Nanobody design against a Paenibacillus YopX domain protein

Target, a YopX protein domain-containing protein from Paenibacillus (possibly one domain of it): MSVSHDSRKGDKIYVIEGFIAKPYFDEEDNFDIMASTRLDVGDSVEYIDWYDKYVGDNLYKNIQYKHHITGEILGAVETYFVTEEVWNGLLDYFKNSDA

Starting nanobody (VHH): QVQLQESGGGLVQAGGSLRLSCAASGRNVNLTIQGWFRQAPGKEREFVAAVFWSGSRAYYADSVKGRFTISRDNAKNTVFLQMNSLKPEDTAVYYCAGLTLKLQDGGYVPDVYWGKGTQVTVSS

In silico complex, binder last:
């Protein structure tokens, strides 16, 4: 059910936790990131691949994606995203919720 | 934990208008969906309206389409329900609800939070 498990290149995936978009590339391939783009819950992007990334000693699954407006190739931790299937089912789950 | 607090309920004559507010507070207040349900005495709770966090898509029950409008103020984590052309049949306790969704242990875990409710009474 995770994006890294279920997604294929070109799939639409949805943001479930807001964040500031950051480049995927290493810093030696510097591009001018003048438009610091915030992605918010409900924005969709194009899945490319997944990759492992260390933050300190900890290893996290990350998603390489193409920004839906700018076309930039970016990266962010997997837990910020859901698949389109999961996203489309959220309204039905909510509508049928019991207290 | 998310806490939801409704306000704006009251008594109004048929044909009138009322605006409900629902403020979200607490830890992890990023709600994927926020919306409204209502429950009249002796009836099951029913869906009224919902909006995604971005505000880009709003959904309504058929019984309120064209009369009610849901909107969101992301700066204050607040959702509004503008209720116009009110009918006696709209009389109910209105509950705010919100959904979070997080990836945990290889799966997505939904959680739904509810407010305490606010009474709306529409007189003939």
């Amino acid at each position: 059910m995770s994006v890294s498990h279920d997604s294929r290149k070109g799939d639409k995936i949805y943001v479930i936790e807001g964040f500031i978009a950051k480049p995927y590339f290493d810093e030696e391939d510097n591009f001018d990131i003048m438009a610091s783009t915030r992605l918010d819950v409900g924005d969709s992007v194009e899945y490319i691949d997944w990759y492992d990334k260390y933050v300190g000693d900890n290893l996290y699954k990350n998603i390489q994606y193409k920004h839906h407006i700018t076309g930039e190739i970016l990266g962010a931790v997997e837990t910020y995203f859901v698949t389109e299937e999961v996203w489309n089912g959220l309204l039905d789950y909510f509508k049928n919720s019991d207290a | 934990q998310v806490q939801l607090q409704e306000s704006g309920g009251g008594l109004v004559q048929a044909g009138g208008s009322l605006r409900l507010s629902c403020a979200a507070s607490g830890r992890n207040v990023n709600l994927t969906i926020q919306g409204w349900f209502r429950q009249a005495p002796g009836k099951e709770r029913e869906f009224v309206a919902a909006v995604f966090w971005s505000g880009s898509r709003a959904y309504y029950a058929d019984s309120v389409k064209g009369r009610f409008t849901i909107s969101r103020d992301n700066a204050k984590n607040t959702v509004f329900l503008q209720m116009n052309s009110l009918k006696p049949e709209d009389t109910a306790v209105y509950y705010c609800a919100g959904l979070t969704l997080k990836l945990q242990d290889g799966g997505y875990v939904p959680d739904v939070y509810w407010g305490k409710g606010t009474q709306v009474t529409v007189s003939s």

The site centred on a target helix bearing W87, L90, L91, Y93, F94 and K95. The nanobody met it with all three CDRs and part of its framework, while CDR2 also reached target V41 and CDR3 reached target T79, F81 and V82. Numbering runs sequentially along each chain, not by an antibody scheme, and every swap was in the nanobody. Nothing was measured in a lab: the structures and the effect of each step were all computed.

1. Y59F and L99Y changed a CDR2 tyrosine resting on target L91 and a CDR3 leucine lying against target Y93 and F94. The variant ranked far lower than the start. With no reliable pose, the cause was uncertain, but a tyrosine at 99 may have been too bulky beside two target rings.

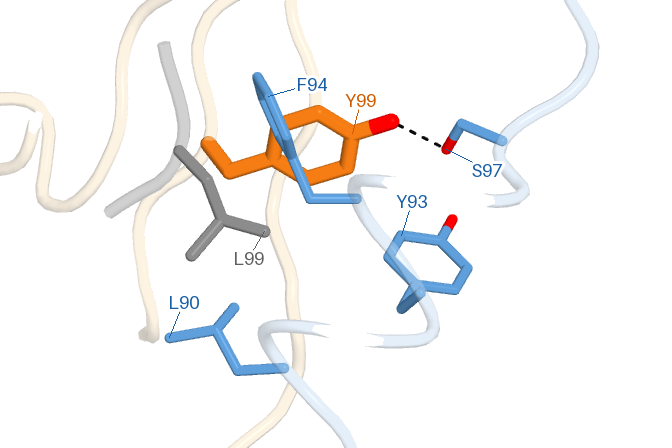
L99Y near target L90, Y93 and F94, with the old side chain gray, the new one orange and target residues blue. The close-ups each come from a single predicted structure, whose polar contacts are dashed; the discussion ignores those that don't recur across predictions.

2. G35S added a side chain where CDR1 grazed target F94, and L103F enlarged a CDR3 leucine that sat on target T79. Predicted affinity fell steeply, and the nanobody could not be placed with confidence. Either larger residue could have crowded its surroundings.

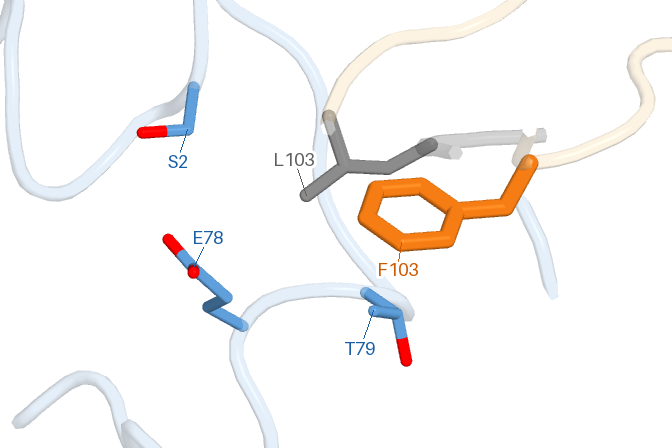
L103F with target S2, E78 and T79.

3. L99A and L101E replaced two CDR3 leucines, the first touching target Y93 and F94, the second target L90. The design was far inferior by the score and had no dependable pose. Trimming one leucine and charging the other probably left this hydrophobic stretch of helix poorly covered.

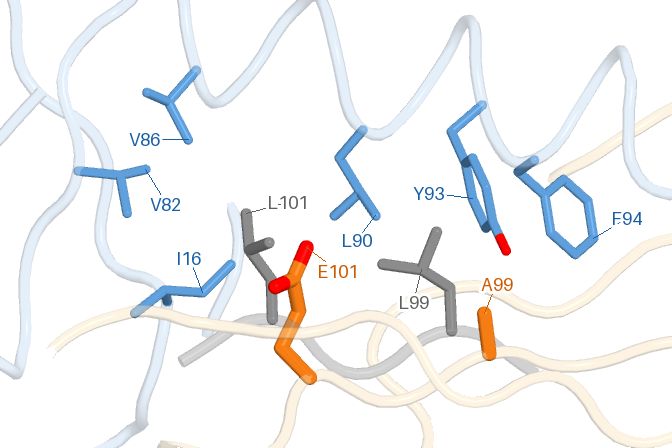
L101E and L99A among target V82, V86, L90, Y93 and F94.

4. G98R and P110D introduced charges into CDR3, at a glycine just brushing target F94 and a proline set against target Y93. This variant was expected to be a much weaker binder. No clear binding mode emerged. Burying charges beside aromatic rings may have been costly, or the loop may have needed glycine and proline for its shape.

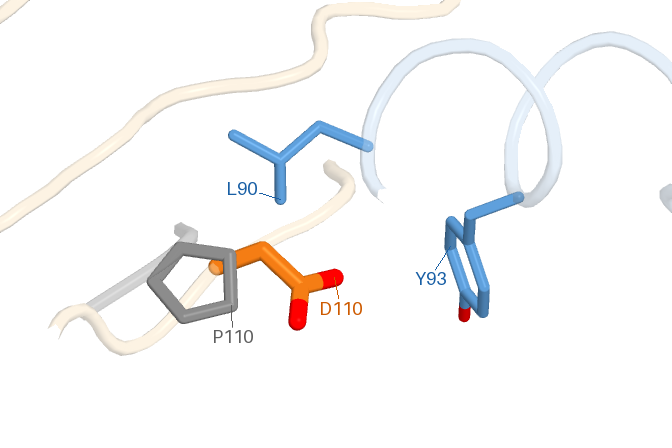
P110D beside target L90 and Y93.

5. F52Y altered the CDR2 ring on target W87, and Y108W the CDR3 tyrosine that touched target V82 and hydrogen-bonded to the backbone of target F81. The ranking hardly moved, so the start remained the running best. Y52 added packing and a backbone hydrogen bond at target L91, while W108 lost the F81 bond but lay on target I16, T79 and V82. Gains and losses may have cancelled.

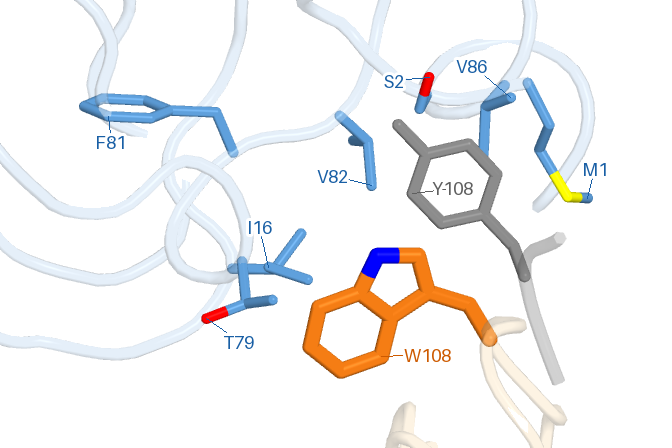
Y108W with target I16, T79, F81 and V82.

6. A50K and L99F enlarged two residues in contact with target F94, one in CDR2 and one in CDR3, the latter also touching target Y93. Predicted affinity dropped sharply, leaving no trustworthy pose. A long, charged lysine likely suited the space around F94 badly, though every design that replaced L99 fared as poorly.

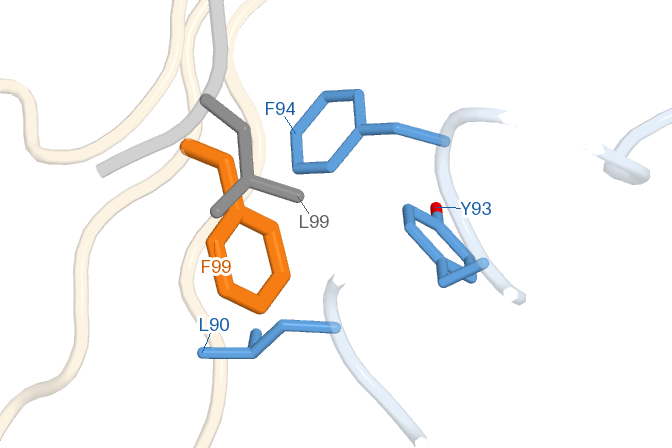
L99F next to target L90, Y93 and F94.

7. F52W, S54G, L101V and G107F came together. F52 had leaned on target W87, S54 had skimmed target V41, L101 had touched target L90, and G107 had no steady partner. The design ranked higher and became the running best, carrying all four swaps forward. W52 spanned target G42, W87 and L91, and G54 made a backbone-to-backbone hydrogen bond with target V41. V101 kept L90 and F107 found no lasting contact, while binder T32, I33 and L99 each lost some contact with the helix. A broader ring and a more flexible CDR2 plausibly helped, but no swap was isolated.

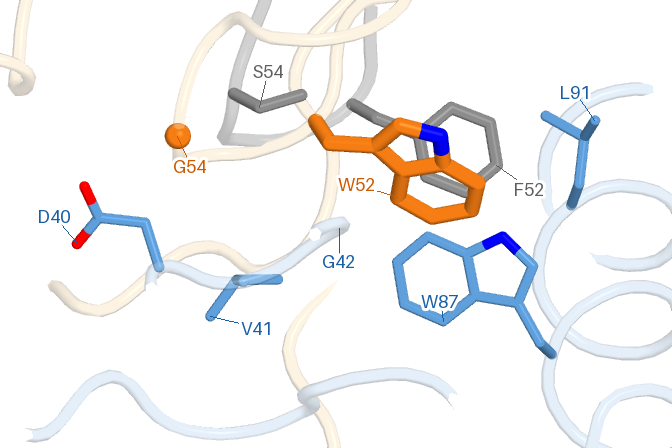
F52W and S54G with target V41, G42, W87 and L91.

8. G54Y, R57H, P110L and V112I were applied next. G54 held the backbone bond to target V41, R57 lay near the like charge of target K12, P110 touched target Y93, and V112 touched target Y93 and S97. Predicted affinity was essentially unchanged, and the swaps were not kept. H57 had no steady contact, L110 added target L90, and I112 added target F94. Y54 traded the backbone bond for packing on target V41 and G42, perhaps offsetting those gains.

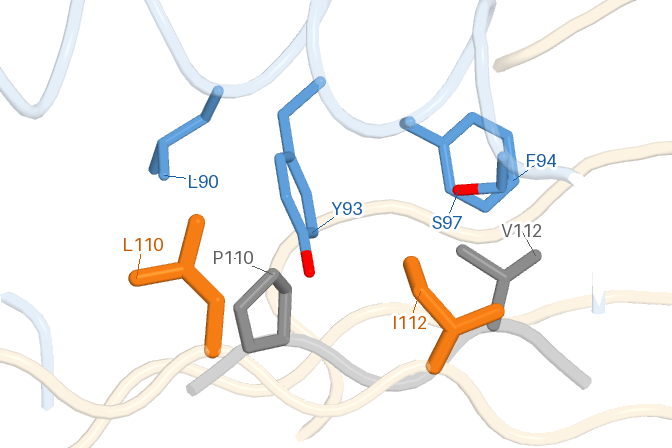
V112I and P110L along target L90, Y93, F94 and S97.

9. G35V and Y108R changed the glycine at the edge of target F94 and the tyrosine that bonded to target F81 and covered target V82 and V86. The variant ranked far below the running best, without a credible pose. Valine may not have fitted at 35, and arginine was probably a poor partner for the two target valines.

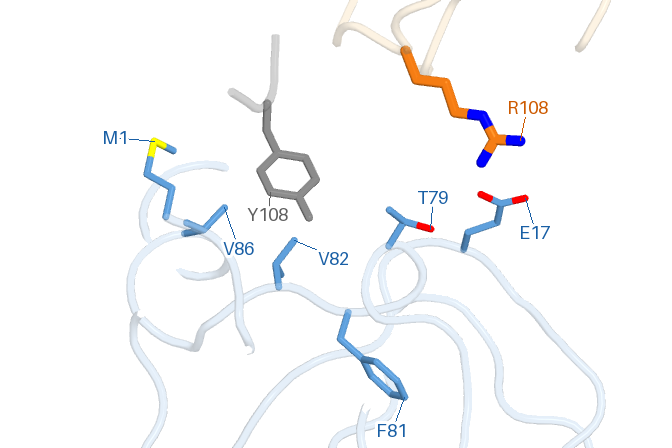
Y108R laid onto the earlier design's pose, near target F81, V82 and V86.

10. I33S and L103N put polar residues in place of a CDR1 isoleucine on target F94 and the leucine on target T79. The design was level by the score and was set aside. S33 still met F94, whereas N103 only grazed T79. Binder V101 and P110 picked up target I16 and L90 respectively, and binder F47 lost F94. Neither original side chain seemed essential here.

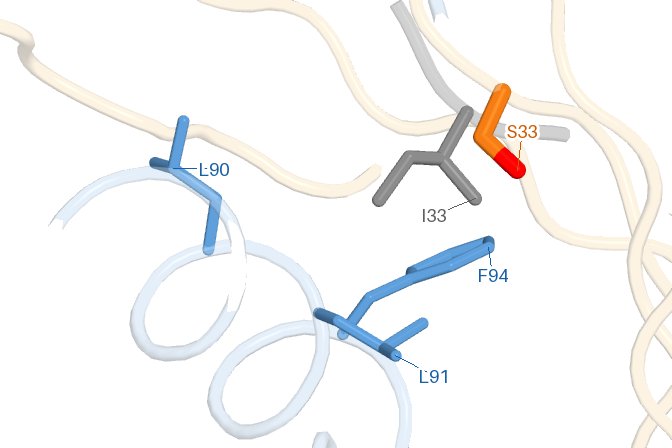
I33S facing target L90, L91 and F94.

11. G35M and V112Y placed large side chains at the glycine bordering target F94 and the CDR3 valine on target Y93 and S97. A much weaker binder was predicted, and its placement was unresolved. Position 112 had accepted isoleucine, but a ring there or a methionine at 35 may have exceeded the available room.

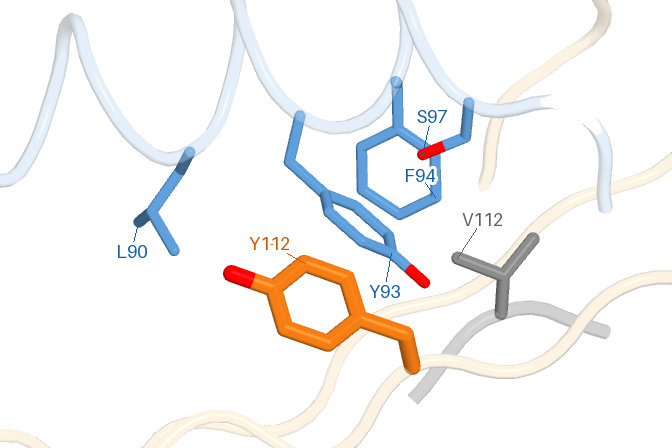
V112Y with target L90, Y93, F94 and S97.

12. G35Y changed the same glycine near target F94, and F107Y added a hydroxyl to a ring with no consistent target contact. The result was far inferior by the score, with no convincing pose. Since the change at 107 was small, G35Y was the likelier cause. Serine, valine, methionine and tyrosine at 35 had all accompanied large falls, suggesting no room for a side chain, although each came with a second swap.

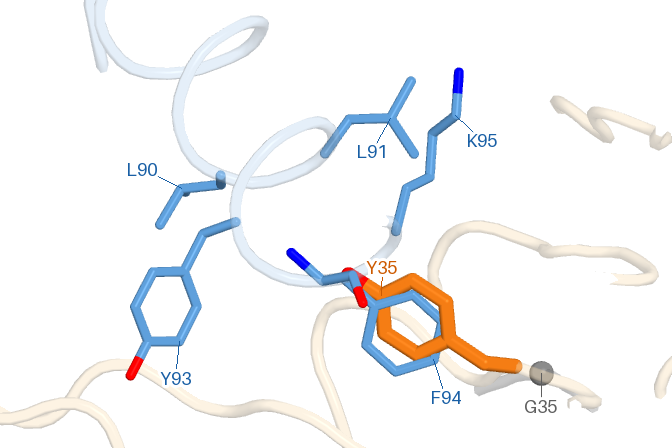
G35Y laid onto the earlier design's pose, near target L90, L91 and F94.

13. W53R, L103N, Y108L and P110L replaced residues touching, in order, target V41, T79, the F81/V82/V86 patch and Y93. The variant ranked about the same and was not adopted. R53 and N103 kept their partners, while L108 retained only V82 and lost the F81 hydrogen bond. L110 added target L90, and binder I33 and L99 regained helix contacts, which may have compensated.

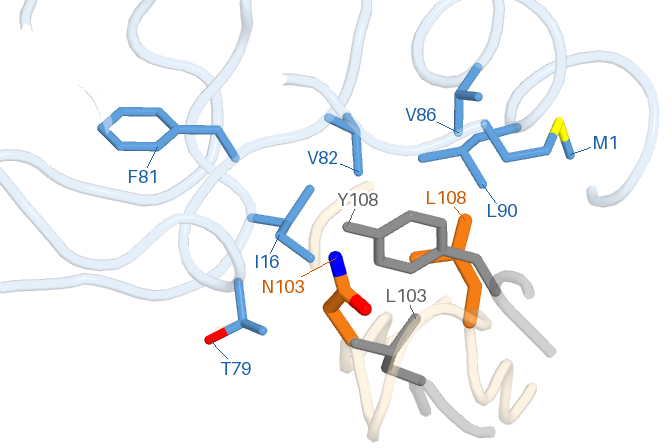
Y108L and L103N with target T79, F81, V82 and V86.

14. S56R changed a CDR2 serine lightly touching target G42 and D43, and G98K the glycine skirting target F94. Predicted affinity fell. R56 formed no steady contact despite the nearby acid, and K98 still only brushed F94. Binder W52 lost target L91, though CDR1 gained some packing. The contacts did not clearly explain the fall, but it echoed the earlier one with arginine at 98.

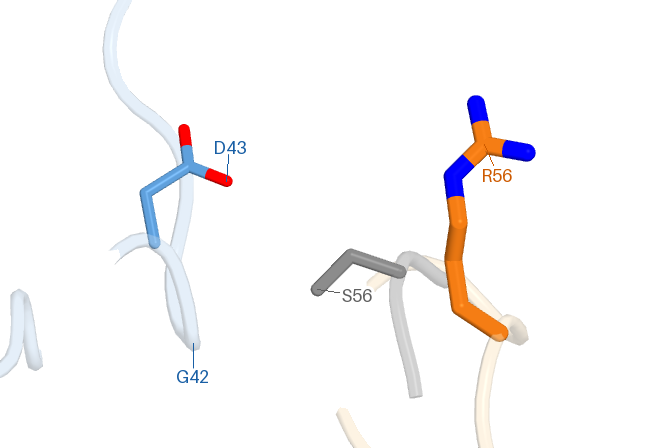
S56R near target G42 and D43.

15. T32A shortened a CDR1 threonine in faint contact with target I16 and V41, and Y108W replaced the tyrosine on target F81, V82 and V86. This design was expected to be a stronger binder and took over as the running best. A32 settled on target W87, and W108 spread over target M1, I16, T79, F81, V82 and V86 without the hydrogen bond. Binder I33 and L99 gained helix contacts as V101 and V112 lost some. W108 had brought no net gain in step 5, so the smaller residue at 32 may have helped by letting CDR1 sit closer.

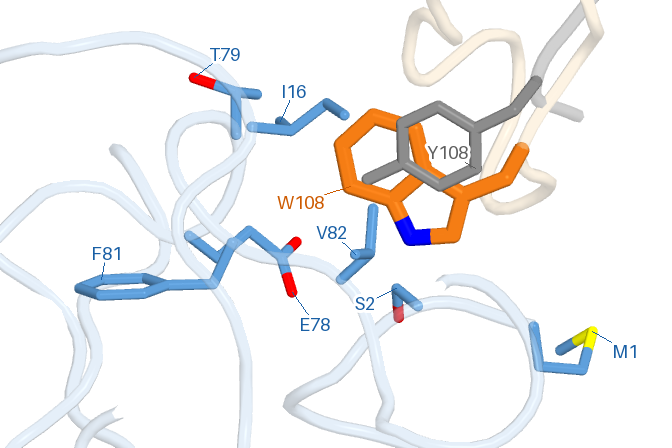
Y108W among target M1, I16, T79, F81 and V82.

16. W108Y restored tyrosine in place of that broadly packed tryptophan, and V112S changed a valine now only skimming target Y93 and S97. Predicted affinity rose, and both swaps entered the running best. Y108 hydrogen-bonded to the backbones of target V3 and F81 while touching target M1, S2, F81, V82 and V86. S112 remained peripheral, and binder V101 gained target V82. The bonds may have helped, but the step 7 design also had Y108, so the advance over that design came from T32A, V112S or both.

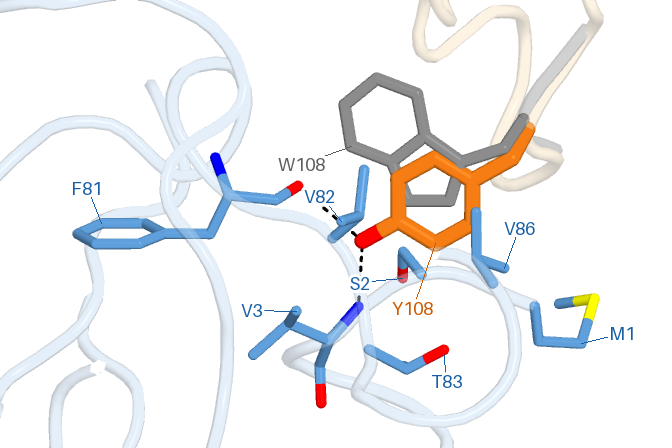
W108Y with target M1, S2, V3, F81, V82 and V86.

17. W53R, K102R, L103T and Y108L were combined. W53 had rested on target D40 and V41, K102 had no regular partner, L103 had touched target S2, E78 and T79, and Y108 had linked the target's N-terminus to F81. The variant ranked far lower. R53 kept only V41, R102 stayed unengaged, and T103 merely grazed target I16 and T79. L108 lay on target V82, V86 and L90 with neither hydrogen bond. Similar swaps were tolerated in step 13, so they may have cost more once CDR3 had N-terminal contacts to lose.

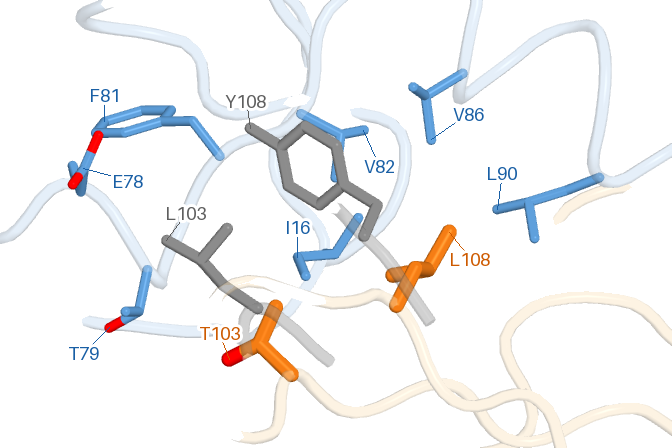
Y108L and L103T with target I16, T79, F81, V82, V86 and L90.

The best design overall came from step 16 and differed from the start by T32A, F52W, S54G, L101V, G107F and V112S. It ranked far higher than the start, with a moderately confident predicted interface.

Final sequence: QVQLQESGGGLVQAGGSLRLSCAASGRNVNLAIQGWFRQAPGKEREFVAAVWWGGSRAYYADSVKGRFTISRDNAKNTVFLQMNSLKPEDTAVYYCAGLTVKLQDGFYVPDSYWGKGTQVTVSS

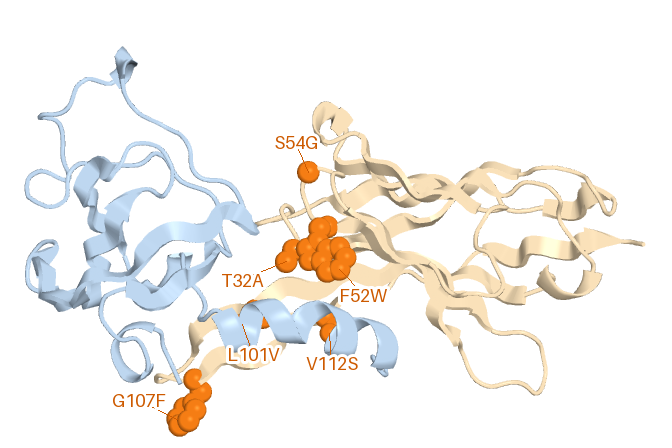
The whole final complex, with the target pale blue, the binder pale orange and side chains that differ from the start as orange spheres.

The predictions favored a close, mostly hydrophobic fit around target F94, supplied by binder I33, F37, F47, A50, A97 and L99, with glycine left at 35 and 98. They favored tryptophan at binder 52 and alanine at 32 against target W87, with Y59 on target L91, W53 on target V41 and W114 on the target's C-terminal tail. In CDR3 they favored small or medium aliphatic residues at 101 and 103, and a tyrosine at 108 that both packed on target V82 and V86 and hydrogen-bonded to target backbone. Binder 110 accepted proline or leucine, and 112 accepted serine, valine or isoleucine.

The predictions argued against any side chain at binder 35, replacing L99, large rings at 103 or 112, and charges at 50, 98, 101, 108 or 110. All these preferences were inferred from swaps made in combination.